The target is Hfq, an RNA-binding protein from Baumannia cicadellinicola subsp. Homalodisca coagulata. The site spans a largely hydrophobic face of its N-terminal helix and a neighbouring strand, and the binder is a 119-residue nanobody. All structures and binding outcomes here are computed, not measured.

Target sequence: MAQGQSLQDIFLNVLRRERIQVSIYLFNGIKLQGHIESFDQFVIVLKNTISQMVYKHAVSTIVPSKFVSHYANNSSNYSNHSGDRN

Starting nanobody: QWQLVESGGGLVQAGGSLRLSCTASGFTFRPNVMGWYRQTAGNEREWVAFIFDTGRAYYADSVKGRFTISRDNAKNTVYLQMNSLKPEDTAVYYCATPLFGRRGNGDYWGQGTPVTVSS

This is the structural model for those sequences.
């Protein structure tokens, strides 16, 4: 029952399975938002209204998005910096 | 190089509590996410919780409501408060962080801290 799965793959798979909305920051300063649709060794497919391919080597960080719905009374409020549009 | 050191494991009765710690050292930058994982003999590692540097946390369904992850960025330390422990929580607990944008080999695991929950 060996390992065989990289920590990156475990992390990305949790984000995908749990349908966590994320912001992906690229090293050039671009921010992309969506959820992880799929991934492989080299790329992540990020989905919002479209699917876009993001190279893993271009990623600086991946964090939960602060644009989760605020219409329900049980929404997250850890930032108070919510926007309704991106 | 990068080191993650877990502590706080031990033997505890079912229904009891333990608090695990993970201290990171040797990093030239602070990881934006830290996680806890656990492994029982003969099984793959199971994700337990993530916490981001903003404090936002996520939990596996099996531990929601019983475990709480937190972090102290000034100490480069992440904690896992485990309450209402059950025998099925018996495992070796690891902290770890995925790194991106490097040569693709940023998988850093600690040595693990064993937790045994007796019935």
């Amino acid at each position: 029952m060996a390992q065989g799965q990289s920590l990156q793959d475990i992390f990305l798979n949790v984000l995908r399975r749990e349908r966590i909305q994320v912001s992906i920051y690229l090293f050039n300063g671009i921010k992309l938002q969506g959820h992880i649709e799929s991934f492989d060794q080299f790329v992540i497919v990020l989905k919002n209204t479209i699917s876009q391919m993001v190279y893993k080597h271009a990623v600086s960080t991946i964090v939960p998005s602060k644009f989760v719905s605020h219409y329900a009374n049980n929404s997250s409020n850890y930032s108070n910096h919510s926007g309704d549009r991106n | 190089q990068w080191q993650l050191v877990e502590s706080g494991g031990g033997l505890v009765q079912a229904g009891g509590s333990l608090r695990l710690s993970c201290t990171a050292s040797g990093f030239t930058f602070r990881p934006n996410v830290m996680g806890w994982y656990r492994q029982t003999a003969g099984n793959e590692r199971e994700w337990v919780a993530f916490i981001f540097d903003t404090g936002r946390a996520y939990y596996a369904d099996s531990v929601k409501g019983r475990f709480t992850i937190s972090r102290d960025n000034a100490k480069n330390t992440v904690y896992l408060q485990m309450n209402s422990l059950k025998p099925e929580d018996t495992a070796v607990y690891y902290c770890a962080t995925p790194l991106f944008g490097r040569r693709g080999n940023g998988d850093y695991w600690g040595q693990g801290t064993p937790v045994t929950v007796s019935s």

Residues are numbered sequentially along each chain, not by an antibody scheme. In the starting model, the binder's CDR3 sets Phe100 between helix and strand, against target Gln8, Phe11, Leu12, Val59 and Ile62. Aromatic side chains from CDR2 and the framework cover more of the helix, while Asn32 in CDR1 hydrogen-bonds to the strand.

What does F52L+R56S+F100W, in CDR2 and CDR3, do to the starting design?

Result: Predicted binding is about the same, so the starting design stays. The larger Trp100 keeps the old ring's partners and adds target Ser60, while Leu52 loses target Val63. Ser56 gives up a marginal contact. The binder also shifts, gaining some contacts and losing others, which may cancel out.

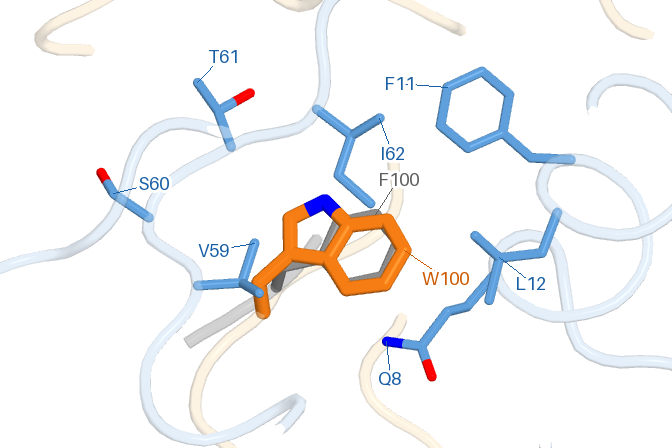
F100W beside target Phe11, Val59, Ser60 and Ile62, with the old side chain gray, the new one orange and target residues blue. Throughout, dashed lines are the polar contacts of just the one model drawn; some don't hold up in repeat predictions, and the text doesn't count them.

How does P98V, in CDR3, fare alone?

Result: The mutant is level with the starting design in silico and is not kept. Valine retains proline's contacts with target Leu7 and Phe11 and adds Gln8. However, the backbones of binder Leu99 and Gly101 lose their hydrogen bonds to target Gln8 and Val59, possibly offsetting the extra packing.

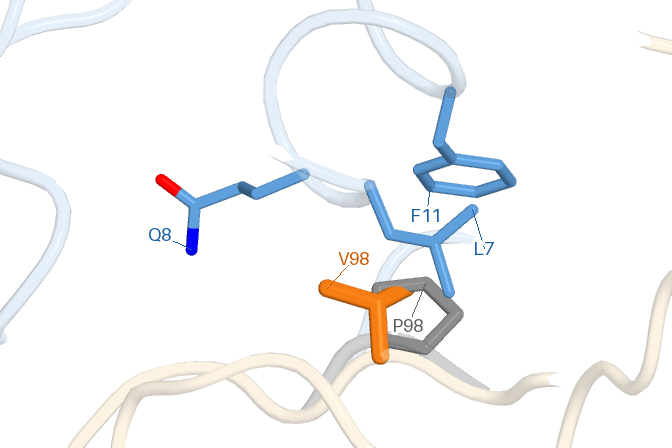
P98V with target Leu7, Gln8 and Phe11.

What follows from F50S+T97F+D107H+Y108W, in CDR2 and CDR3?

Result: Predicted binding is far weaker, and the binder cannot be placed reliably. The mutations remove Phe50, which lies against target Phe11 and Val14, and Asp107, which hydrogen-bonds to the backbone of target Leu7. They also enlarge two residues that only graze Leu7. Lost contacts or crowding could be responsible, but no single mutation can be blamed.

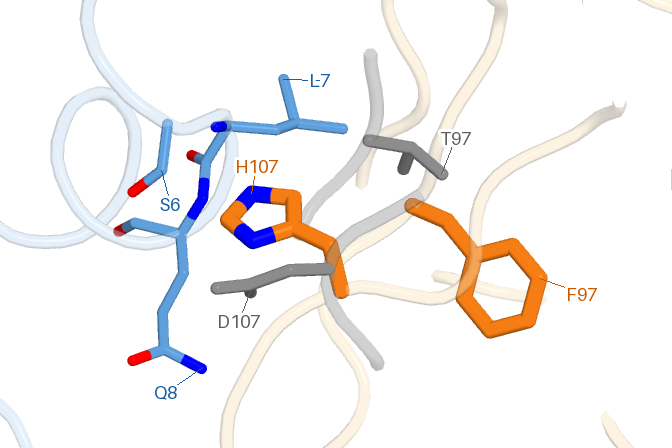
D107H and T97F near target Ser6, Leu7 and Gln8.

What if the only mutation is F50N?

Result: The mutant underperforms the starting design in silico, again without a dependable model of the complex. A smaller, polar amide probably cannot replace the ring's hydrophobic cover of target Phe11 and Val14. The same reasoning would fit serine in the previous mutant.

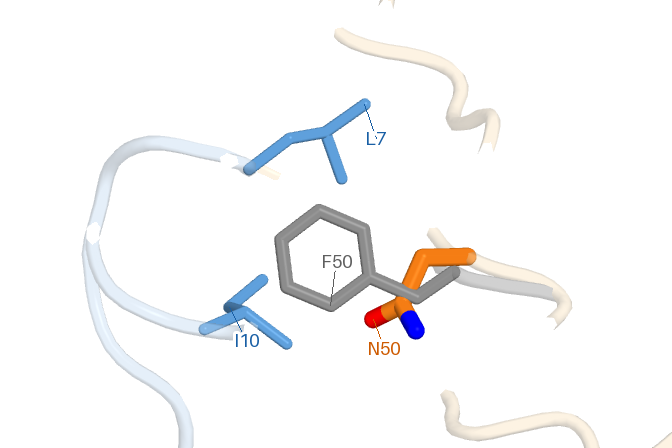
F50N near target Leu7 and Ile10, with the old binder overlaid on the new placement.

How does F29S+N32H+P98V+L99S, spanning CDR1 and CDR3, compare?

Result: Predicted binding is weaker, and the starting design remains. His32 rests on target Val63 and Arg85 but lacks asparagine's hydrogen bonds to Thr61 and the Ile62 backbone. Val98 trades target Leu7 for Gln8, and binder positions 99 and 101 lose their backbone hydrogen bonds. In the shifted complex, the formerly idle position 29 bonds to target Arg85 and Asn86, apparently too little compensation.

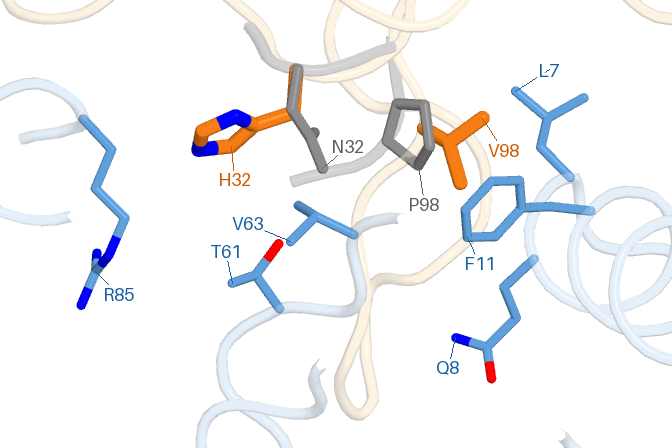
N32H and P98V with target Gln8, Phe11, Thr61, Val63 and Arg85, the old binder superimposed on the new placement.

And N32H+P98V+L99S, leaving binder Phe29 in place?

Result: This mutant slightly underperforms the starting design in silico. His32 has no lasting target contact, Ser99 only brushes target Gln8, and Gly101 again loses its bond to target Val59. Val98 touches target Leu7, Gln8 and Phe11, as it does alone, so the small cost plausibly comes from the other two mutations.

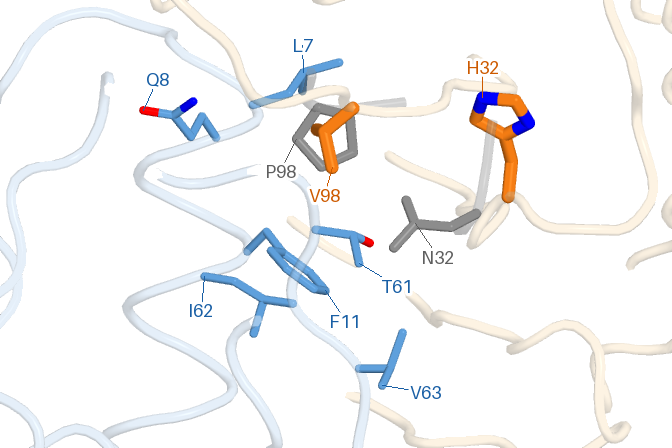
P98V and N32H with target Leu7, Gln8, Phe11, Thr61 and Ile62.

What is the effect of P31I+F52L+P98V, one mutation in each CDR?

Result: Predicted binding is slightly stronger, making this the best design so far, and all three mutations carry forward. Ile31, like the proline before it, has no stable target contact. Leu52 loses target Val63, and Val98 exchanges target Phe11 for Gln8. The binder shifts so that its Phe50 meets target Leu7 and Ile10 and its Tyr37 hydrogen-bonds to the Leu7 backbone. This reseating may explain more than the mutated side chains' own contacts do.

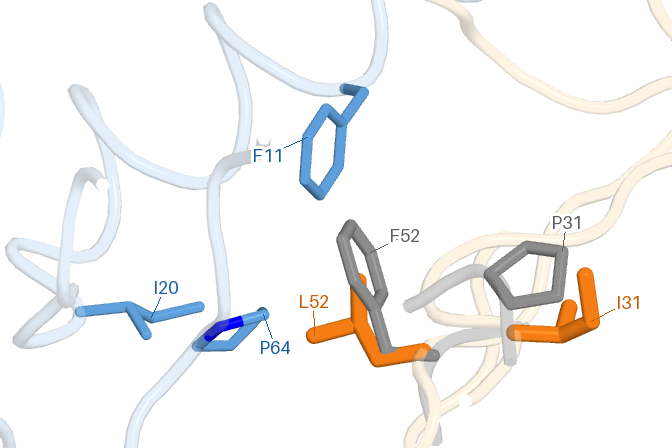
F52L and P31I with target Phe11, Ile20 and Pro64, the old binder overlaid on the new placement.

On this new background, what does N32H+L52F+R56S+V98P do?

Result: Predicted binding is essentially unchanged, and the mutant is set aside. His32 loses the hydrogen bond to target Thr61, and Ser56 loses the salt bridge that Arg56 now makes with target Glu18. Phe52 swaps target Phe11 for Leu15, while Pro98 regains Phe11. New contacts between framework Glu44 and the target's N-terminus may help balance the losses.

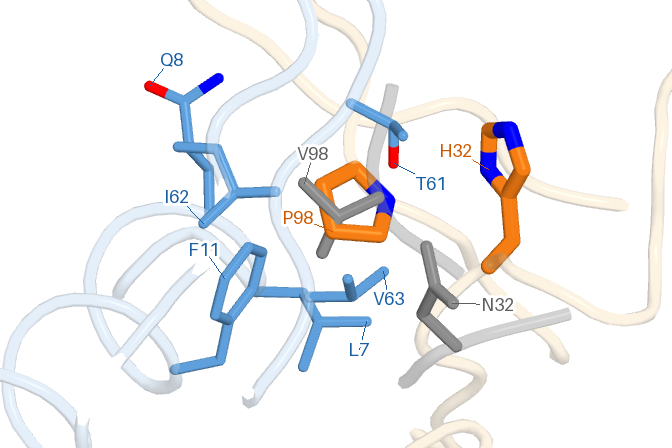
V98P and N32H beside target Leu7, Gln8, Phe11 and Thr61.

How about L52F+D53S+R56S+V98P?

Result: The mutant roughly matches the best design so far in silico and does not replace it. Phe52 adds target Val14 and Leu15, and Pro98 adds Phe11, but the salt bridge to target Glu18 disappears. In CDR2, Ser53 skims target Val63 and Pro64 just as aspartate does. The broader packing brings no clear net gain.

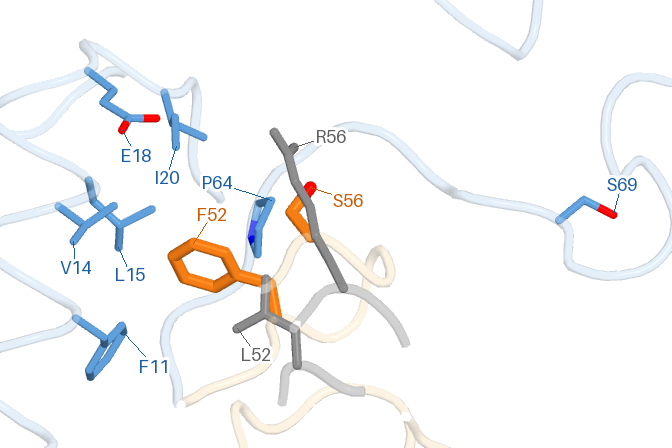
L52F and R56S with target Phe11, Val14, Leu15, Glu18 and Pro64.

What does L52F do by itself?

Result: It outperforms the best design so far in silico and is kept, alongside Ile31 and Val98. The ring retains target Phe11 and Pro64 and reaches Leu15 and Ile20, suggesting that it fills this hydrophobic patch better than leucine does in this background. Elsewhere, binder Arg103 gains contact with target Phe27 and hydrogen-bonds to Ser60.

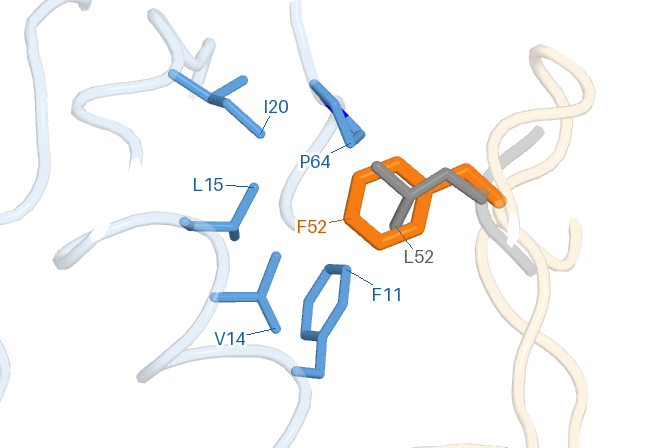
L52F among target Phe11, Val14, Leu15, Ile20 and Pro64.

What happens with G35D, at the end of CDR1?

Result: Predicted binding is far weaker, with no trustworthy placement of the binder, so glycine stays. Gly35 sits just within reach of target Leu7. Aspartate probably brings both bulk and charge to a tight, nonpolar spot.

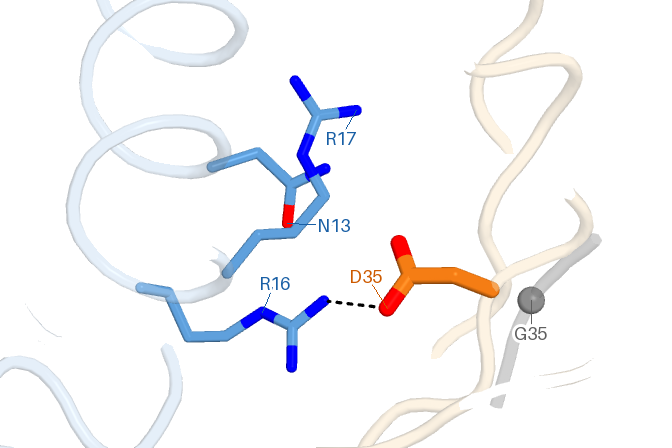
G35D with target Asn13, Arg16 and Arg17, the old binder superimposed on the new placement.

How does N32H+F52L+D53S+L99R, across all three CDRs, fare?

Result: It outperforms the best design so far by a wide margin in silico, and all four mutations carry forward. His32 gives up hydrogen bonds to target Thr61 and Ile62, and Leu52 keeps only target Phe11. Ser53 comes lightly against target Val63 and Pro64, and Arg99 preserves the backbone hydrogen bond to target Gln8. Nearby, binder Ile31 and Thr54 gain packing against Val63 and Pro64, respectively. These contacts do not explain so large a gain, and no one mutation can take the credit.

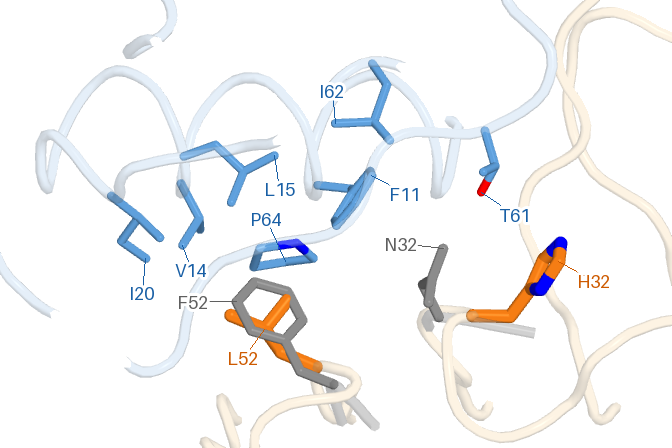
F52L and N32H with target Phe11, Leu15, Thr61, Ile62 and Pro64.

What comes of G35I+F50W+T97F, which enlarges a residue in each CDR?

Result: The mutant underperforms badly in silico and is dropped, with no reliable complex to inspect. Before mutation, binder Phe50 lies against target Leu7, Ile10 and Val14, while Gly35 and Thr97 lightly touch Leu7. The replacements are all hydrophobic, so crowding is a plausible cause, though their effects cannot be separated.

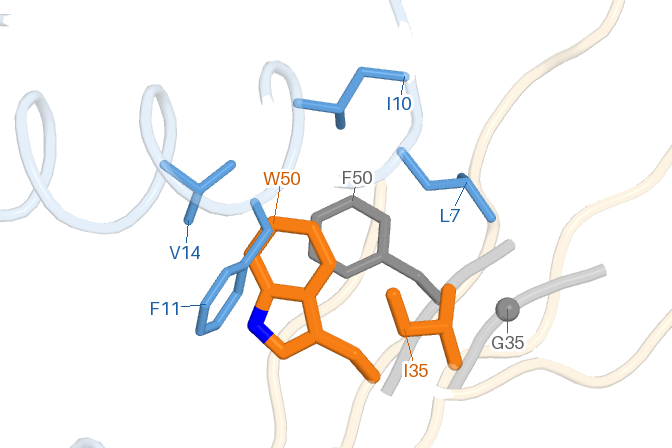
F50W and G35I near target Leu7, Ile10, Phe11 and Val14.

What does R56S do alone?

Result: Predicted binding hardly changes, and Arg56 is retained. Serine loses the salt bridge to target Glu18 and finds no steady partner, while contacts elsewhere rearrange. The bridge therefore seems dispensable, consistent with the neutral outcomes of the other mutants containing R56S.

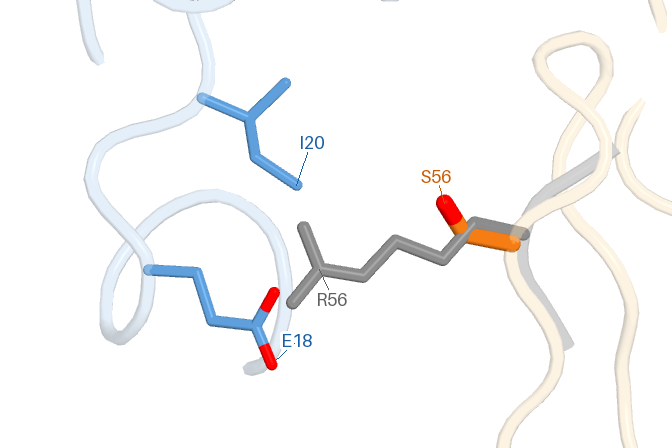
R56S beside target Glu18 and Ile20.

The best design overall is P31I+N32H+F52L+D53S+P98V+L99R. Its predicted binding is far stronger than that of the starting design, and its interface is modelled with confidence.

Final sequence: QWQLVESGGGLVQAGGSLRLSCTASGFTFRIHVMGWYRQTAGNEREWVAFILSTGRAYYADSVKGRFTISRDNAKNTVYLQMNSLKPEDTAVYYCATVRFGRRGNGDYWGQGTPVTVSS

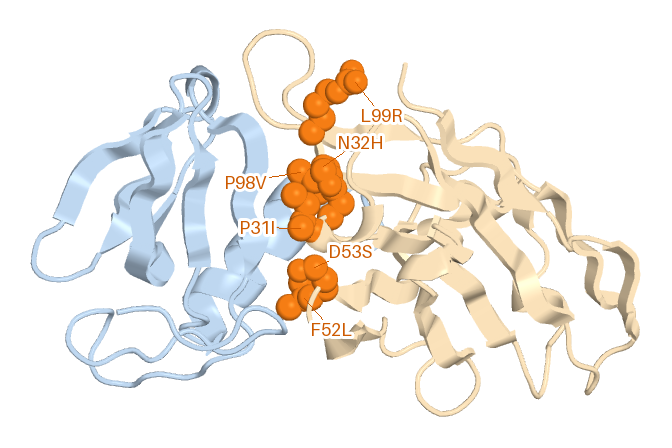
The whole final complex, with the target pale blue, the binder pale orange and side chains that differ from the start as orange spheres.

Against this target, the predictions favor hydrophobic cover of the helix face formed by Leu7, Ile10, Phe11 and Val14. The binder supplies it through aromatic Tyr37, Trp47 and Phe50 and aliphatic Val33, Leu52 and Val98. Position 100 suits an aromatic ring bridging helix and strand, with tryptophan tolerated in one combination. Position 52 accepts either hydrophobic residue tried: phenylalanine wins the only direct comparison, yet leucine appears in the best design.

Around this core, the favored model has hydrogen bonds from binder Tyr37, Asn105 and Asp107 to the start of the target helix, and from the backbones of binder positions 99 and 101 to target Gln8 and Val59. Binder Arg56 appears optional, while Ile31, His32, Ser53 and Arg99 are supported only in combination. The predictions argue against a small polar residue at binder position 50, aspartate in place of Gly35, and enlarging positions 35, 50 and 97 together where the binder closes over target Leu7.